User: What surface does this nanobody cover on its target, a nucleotidyltransferase domain-containing protein from Clostridiaceae?

Target sequence: MKAVEEVRADIIKKLNSEEFKSYVSNLAVRDVLLFGSTINGDFTEESDIDIAVLGTSKFSISEILRFELFLEDLLQRRIDVVDLNSETLDIFIKINILNTGKSIYTIDNNQYLYKFIDDVDWYYRENEHYFQCRRRDLLS

Starting nanobody: DVQLVESGGGLVQPGGSLRLSCAASESIFSAHFMAWYRQGPGEQRELVAVINSGGSSYYADSVKGRFTISRDNAKNMVYLLMSNLRPEDTAVYYCNRVLAEPWGQGTQVTVSS

Structure prediction before any mutation:
């Protein structure tokens, strides 16, 4: 228990480091979120680190892979980076990231992220009947 | 049981003020982003304001400058101070984590002369 919490705390410390901030400042990113087991209490020494990124547009596959490699080197474990602007990202996964995630980097005090959350909420509500039917079909 | 209770709504004249309160369980309040939403008669529910655990806030354009969201992390409370109320602010107001379900019963705000 204490050993796992020390590992988690070290990861958080490294995600606040000048090395991390310097790398991210050279990307066209506005916000970086931490989500998944690192923040939900299910974290183990073998857990992957789940990171979401938000820019004004979609990142290229190579940008995402290079960021994953950088983070793997920094954190010494497997990293999964999700682009919130990805057209293939499932809406329920996007909602879960935004609903449960924690902001760990922002260039504008989350102002762009808040607008993005508002846009996601509007999109979901505009299509709510469709999404409720889809969710029901997947669970039954 | 997880509890989420909105209160403080009522009938108020245009130009008036109200302060809404939201009491949340620890599990709900632990969320980094807490929000107020509203749903007017025959309208889609819309985001009104967001606040993160550090106090950074966001407002919909329709309420910017008139509404103030705040949170008291020690009491697990979120507040919405509404000033200079207009008839179009009439709605049921809901508190929750951003993008979360299910919703509570909300608190009715009615702005009418």
């Amino acid at each position: 228990m204490k050993a796992v919490e020390e590992v988690r705390a070290d990861i958080i410390k490294k995600l606040n480091s000048e090395e991390f901030k310097s790398y991210v400042s050279n990307l066209a990113v506005r916000d970086v979120l931490l989500f998944g087991s690192t923040i939900n209490g299910d974290f183990t020494e073998e857990s992957d680190i789940d990171i979401a990124v938000l820019g004004t547009s979609k990142f290229s596959i190579s940008e995402i892979l290079r960021f994953e490699l950088f983070l793997e080197d920094l954190l010494q474990r497997r990293i999964d980076v999700v682009d919130l602007n990805s057209e293939t990202l499932d809406i329920f996964i996007k909602i879960n990231i935004l609903n449960t995630g924690k902001s760990i980097y922002t260039i504008d005090n989350n102002q762009y992220l808040y607008k993005f959350i508002d846009d996601v909420d509007w999109y979901y509500r505009e299509n709510e009947h469709y999404f409720q039917c889809r969710r029901r079909d997947l669970l039954s | 049981d997880v509890q989420l209770v909105e209160s403080g709504g009522g009938l108020v004249q245009p130009g008036g003020s109200l302060r809404l309160s939201c009491a949340a369980s620890e599990s709900i309040f632990s969320a980094h982003f807490m929000a107020w939403y509203r749903q007017g008669p025959g309208e889609q529910r819309e985001l009104v304001a967001v606040i993160n655990s550090g106090g950074s806030s966001y407002y919909a354009d329709s309420v910017k400058g008139r509404f103030t969201i705040s949170r008291d992390n020690a009491k697990n409370m979120v507040y919405l101070l509404m000033s200079n109320l207009r008839p179009e602010d009439t709605a049921v107001y809901y508190c929750n984590r951003v993008l979360a379900e299910p919703w509570g019963q909300g608190t009715q705000v009615t702005v009418s002369s």

Model: It covers a mostly helical face, where the target's Tyr114 lies beside a hydrophobic patch of Ile95, Leu98, Ile117 and Val120. A strand carrying Lys102 and Ser103 and a loop carrying Asn109 and Asn110 border it. Numbering is sequential along each chain, with no antibody scheme applied. All structures and binding outcomes here are computed, not measured.

User: Does predicted binding survive the binder edit Tyr58→Asp intact?

Model: No, it weakens sharply. In CDR2, Tyr58 lies against the target's Tyr114 and Lys115 and hydrogen-bonds to its Asp118. The variant has no reliable pose, but aspartate plausibly costs aromatic packing while bringing negative charge near Asp118.

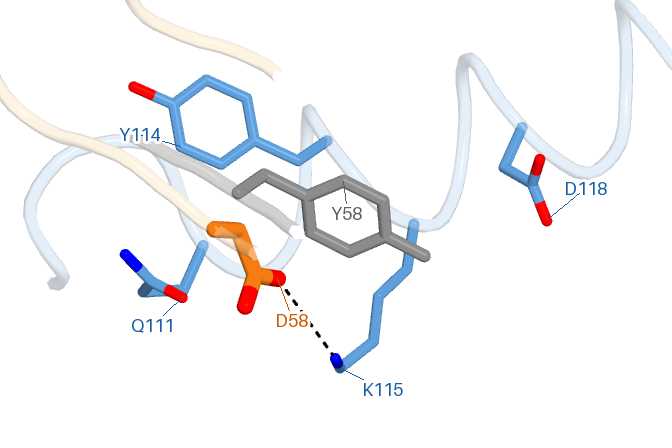
Tyr58→Asp near the target's Tyr114, Lys115 and Asp118, with the old side chain gray, the new one orange and target residues blue. The close-ups each come from a single predicted structure, whose polar contacts are dashed; the discussion ignores those that don't recur across predictions.

User: Does His32→Ser + Arg97→Ser hold the target more firmly than the best design so far?

Model: No, about as firmly in the prediction, so neither edit stays. In CDR1, Ser32 trades histidine's packing on the target's Lys102 and Ser103 for a hydrogen bond to the Gly101 backbone. In CDR3, Ser97 hydrogen-bonds to the target's Asn99, which arginine only grazes. Gains and losses may cancel.

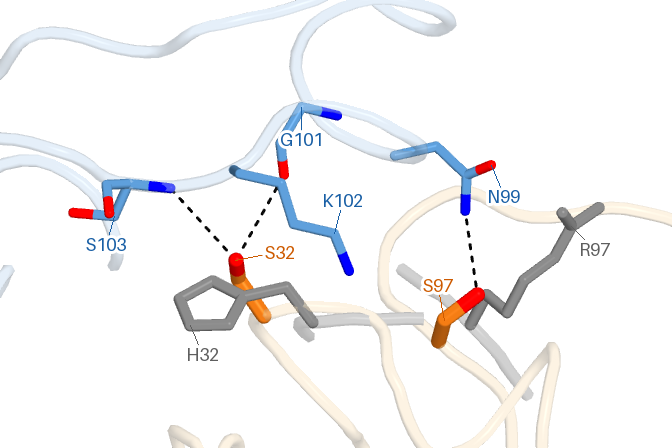
His32→Ser + Arg97→Ser beside the target's Asn99, Gly101, Lys102 and Ser103.

User: Does Ser57→Pro + Tyr58→Lys improve affinity?

Model: No, predicted affinity drops steeply, and the variant cannot be placed with confidence. The backbone of the binder's Ser57 hydrogen-bonds to the target's Gln111. Proline constrains a backbone and lacks its amide hydrogen, while lysine removes the ring at 58. Either could be responsible.

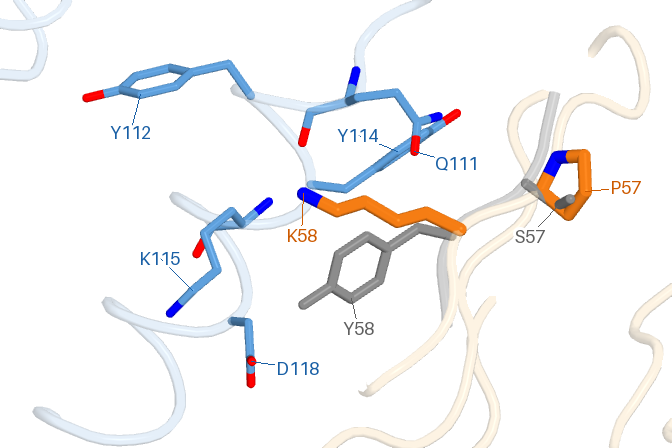
Ser57→Pro + Tyr58→Lys laid onto the earlier design's pose, near the target's Gln111, Tyr114, Lys115 and Asp118.

User: Is Ser57→Thr a downgrade?

Model: No, it is a predicted upgrade and becomes the best design so far. The backbone hydrogen bond to the target's Gln111 is unchanged, so contacts don't explain the gain. Threonine's branched side chain may steady this stretch of CDR2.

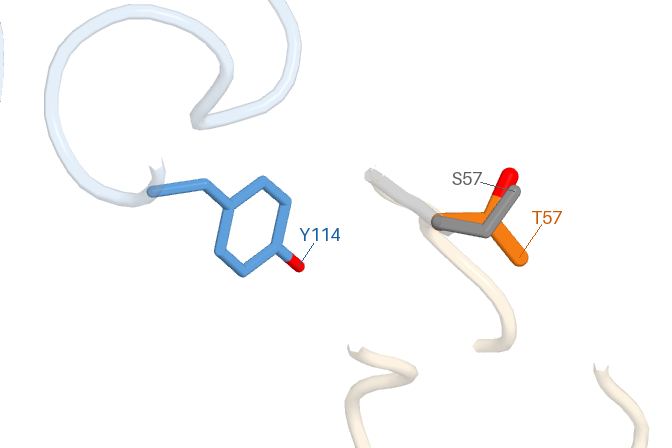
Ser57→Thr with the target's Tyr114.

User: With Thr57 in place, does binding withstand Ala100→Gln?

Model: No, modelled binding is much weaker. In CDR3, alanine hardly reaches the target's Asn99, whereas glutamine hydrogen-bonds to it. That added bond leaves the loss unexplained.

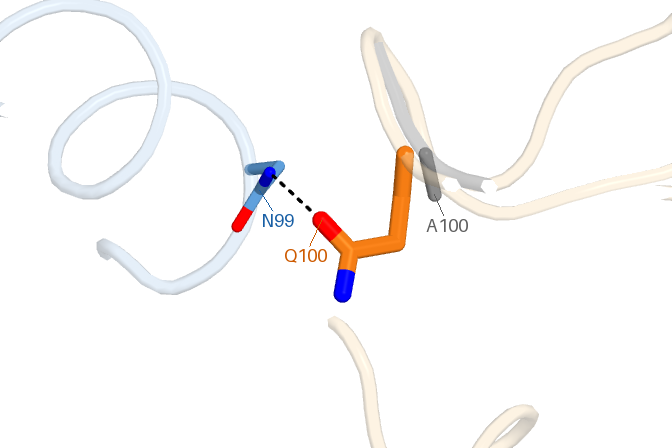
Ala100→Gln beside the target's Asn99.

User: Does Val50→Leu + Ser56→Thr give a firmer hold?

Model: No, the predicted hold is far looser, with no trustworthy pose. Both positions are in CDR2: Val50 rests on the target's Tyr114, and Ser56 hydrogen-bonds to that tyrosine and to Asn109. Extra bulk may crowd the site, though this variant cannot separate the edits.

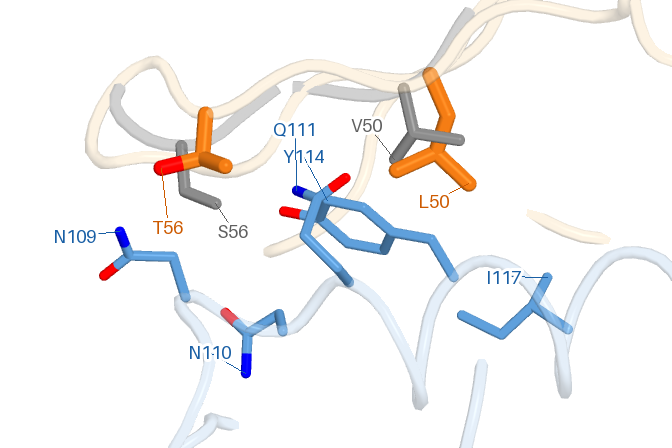
Val50→Leu + Ser56→Thr near the target's Asn109, Asn110, Tyr114 and Ile117.

User: Does His32→Asn raise affinity?

Model: No, computed affinity falls a long way. Asparagine keeps the contact with the target's Lys102 but loses Ser103, and the binder's Ser56 loses a hydrogen bond to Tyr114. The serine variant at 32 loses that bond too without suffering, so the explanation is incomplete.

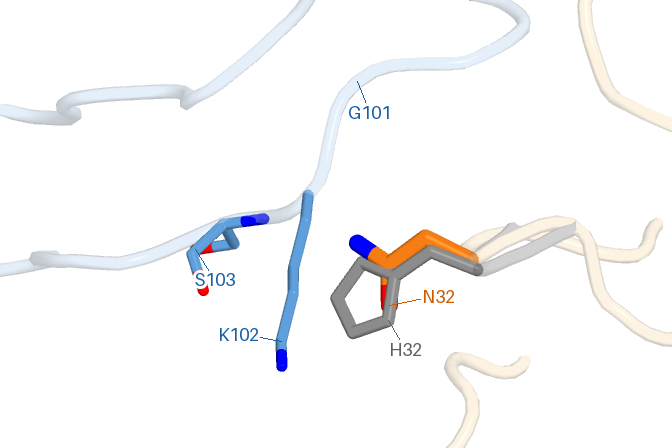
His32→Asn beside the target's Gly101, Lys102 and Ser103.

User: Should Ser56→Asp count as a step down?

Model: Yes, a large one in the prediction. Serine's hydrogen bonds to the target's Asn109 and Tyr114 disappear, leaving aspartate just brushing Tyr114, and the binder's Tyr58 comes off Lys115. A larger, charged group that cannot donate a hydrogen bond seems ill suited to this niche.

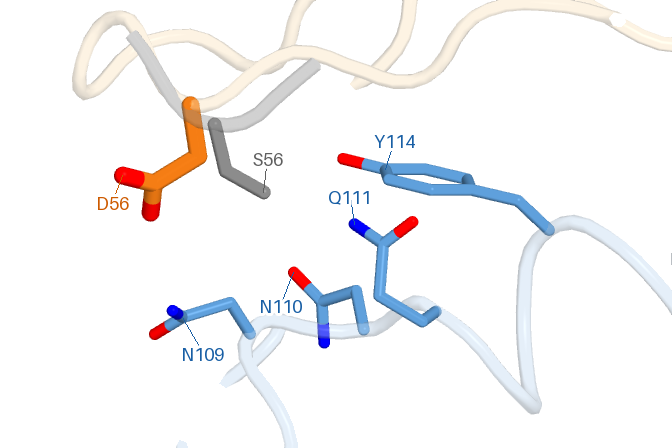
Ser56→Asp near the target's Asn109, Asn110 and Tyr114.

User: Does binding survive His32→Asp + Ala100→Gln?

Model: Yes, and it is predicted to improve, so both edits join Thr57 in the best design so far. Asp32 still packs against the target's Lys102 and now hydrogen-bonds to the Ser103 backbone, while Gln100 bonds to Asn99. The binder's Phe33 gains contact with Ser103 and its Ser56 bonds to Asn110, although its Asn52 loses a bond to Tyr114 and its Tyr58 leaves Lys115.

Because Ala100→Gln alone does badly on the same background, Asp32 appears to make the difference. Its negative charge may suit the neighboring lysine in a way that neutral asparagine cannot.

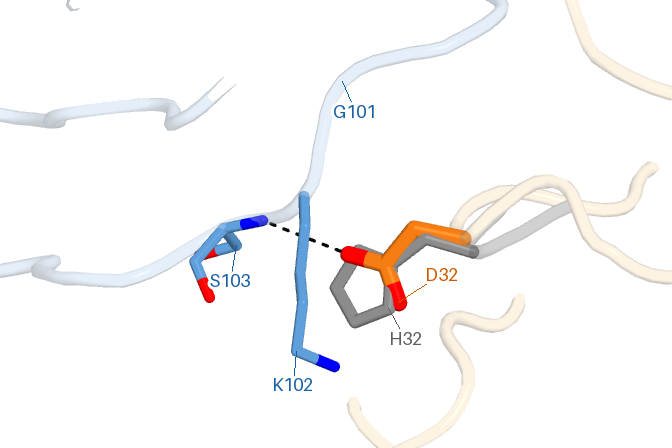
His32→Asp beside the target's Gly101, Lys102 and Ser103.

User: From there, does Tyr58→Asp + Gln100→Lys bind more tightly?

Model: No, it is expected to bind far less tightly, and its pose is uncertain. The edits remove the ring lying on the target's Tyr114 and the amide bonding to Asn99. Asp58 is already harmful alone in the starting design, so lysine's share is unknown.

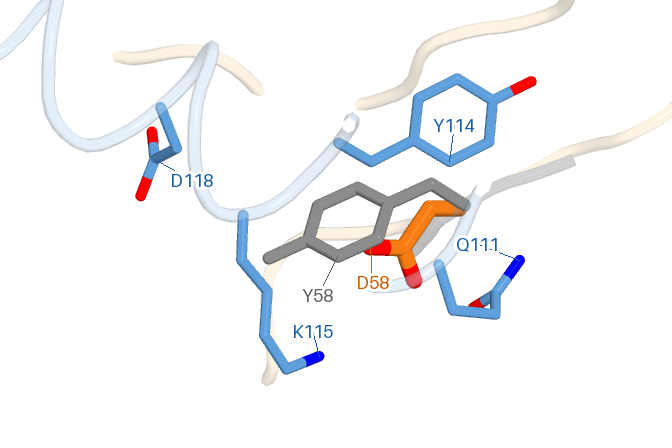
Tyr58→Asp near the target's Gln111, Tyr114, Lys115 and Asp118.

User: Is affinity any higher with Ser56→Ala?

Model: No, predicted affinity is much lower. Alanine keeps the backbone hydrogen bond to the target's Tyr114 but loses the side-chain bonds to Asn110 and Tyr114, along with the packing on Asn109. Small size is apparently not enough here without the hydroxyl.

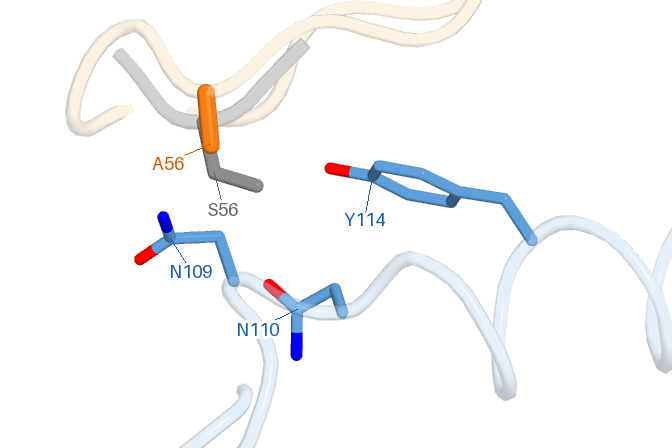
Ser56→Ala near the target's Asn109, Asn110 and Tyr114.

User: Is Val50→Leu by itself a downgrade?

Model: Yes, a severe one as modelled. Leucine reaches the target's Ile117 as well as Tyr114, and the binder's Asn52 regains its bond to Tyr114. However, Asp32 loses its bond to the target's Ser103 backbone, and Phe33 loses contact with Leu33 and Ser103. The longer side chain may push CDR1 away from the target's strands.

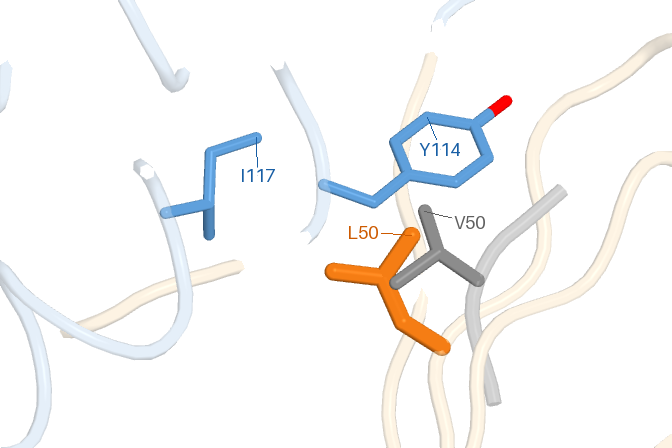
Val50→Leu beside the target's Tyr114 and Ile117.

User: Does binding stay intact with Gln100→Gly?

Model: Yes, and the prediction improves, making Gly100 part of the best design so far. The hydrogen bond to the target's Asn99 is gone, and glycine scarcely touches it, so contacts don't account for the gain. Perhaps CDR3 settles more easily with little or no side chain here, which would also fit alanine outdoing glutamine earlier.

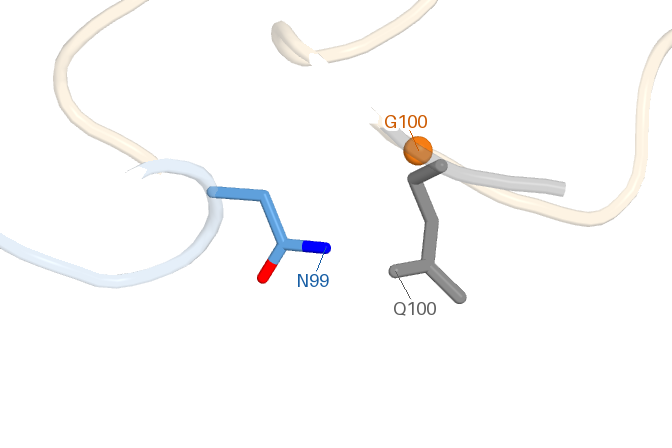
Gln100→Gly beside the target's Asn99.

User: Does Ser53→Asp tighten the grip?

Model: No, the computed grip is about the same, and serine stays. This CDR2 position goes from a glancing contact with the target's Lys102 to a salt bridge. An exposed ion pair may only just repay the cost of displacing water, and the binder's Asp32 already sits against that lysine.

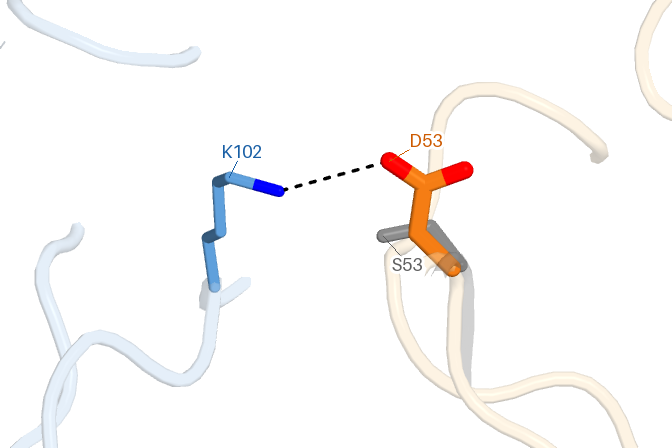
Ser53→Asp beside the target's Lys102.

User: Does Asp32→Pro improve affinity?

Model: No, expected affinity drops heavily. Proline lies against the target's Asn99, Thr100 and Gly101, giving up aspartate's contact with Lys102 and bond to Ser103. The binder's Phe33 also leaves the target's Leu33, and Ser56 trades its bond to Asn110 for one to the Asn109 backbone. The rigid ring probably reshapes CDR1.

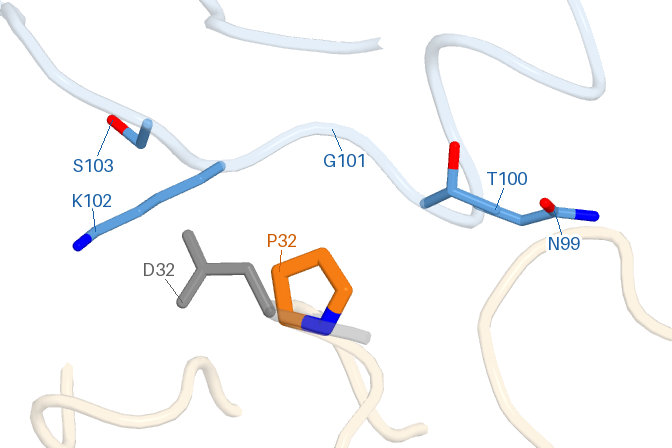
Asp32→Pro near the target's Asn99, Thr100, Gly101, Lys102 and Ser103.

User: Is Tyr58→Ile + Arg97→Asn a step backward?

Model: Yes, a big one by prediction. Ile58 still touches the target's Tyr114 and adds Gln111, while Asn97 replaces arginine's packing on Asn99 with a hydrogen bond. But the binder's Ser56 loses its packing on Asn109 and its side-chain bonds to Asn110 and Tyr114. That disruption may explain the fall, though neither edit can be singled out.

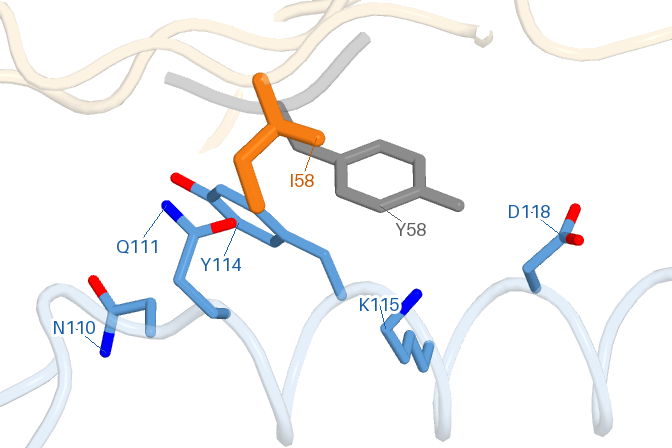
Tyr58→Ile near the target's Asn110, Gln111, Tyr114 and Lys115.

User: Does binding come through Ile51→Val intact?

Model: Yes, predicted binding is essentially unchanged, and isoleucine stays. Either side chain at this CDR2 position makes only marginal contact with the target's Tyr114, so trimming it probably matters little.

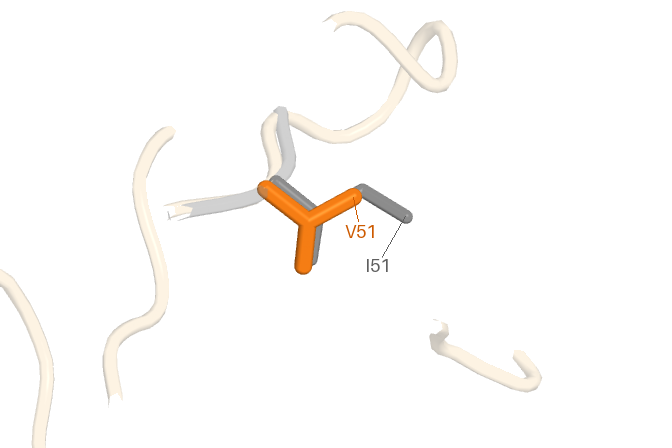
Ile51→Val, with no target residue close enough to be drawn.

User: Which design is best overall?

Model: The one carrying His32→Asp + Ser57→Thr + Ala100→Gly. It is predicted to bind far better than the start, with a confidently modelled interface.

Final nanobody: DVQLVESGGGLVQPGGSLRLSCAASESIFSADFMAWYRQGPGEQRELVAVINSGGSTYYADSVKGRFTISRDNAKNMVYLLMSNLRPEDTAVYYCNRVLGEPWGQGTQVTVSS

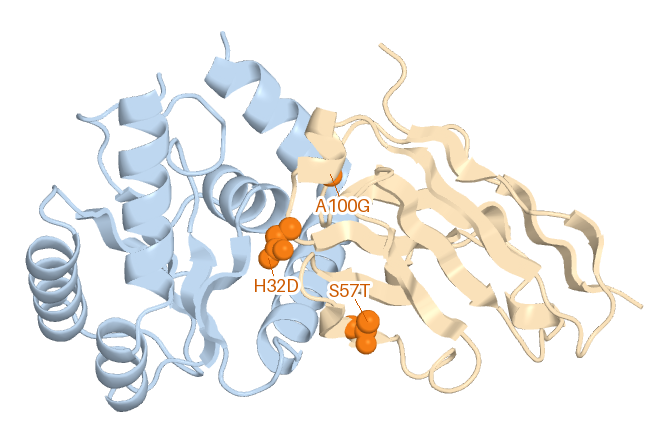
The whole final complex, with the target pale blue, the binder pale orange and the side chains that differ from the start as orange spheres.

User: What does this target want from a binder?

Model: The predictions favor a close fit around the target's Tyr114. On the binder, that means a compact valine at 50, an aromatic tyrosine at 58, and serine at 56, whose hydroxyl bonds to the target's Asn110 and Tyr114. Threonine is preferred to serine at 57, where the backbone bonds to Gln111.

At the target's Lys102 and Ser103, they favor aspartate at binder position 32. In CDR3, glycine at 100 does better than glutamine. The binder's Val98 and Leu99 cover the hydrophobic patch, Phe33 packs against the target's Leu113 and Tyr114, and Glu101 pairs with its Arg135. Those residues are never varied, so their importance is inferred from contacts alone.

The predictions argue against leucine at 50, replacing Ser56 or Tyr58, and asparagine or proline at 32. They also give little reason to chase polar contacts for their own sake: a salt bridge from 53 brings no predicted gain, and position 100 fares better without its hydrogen bond.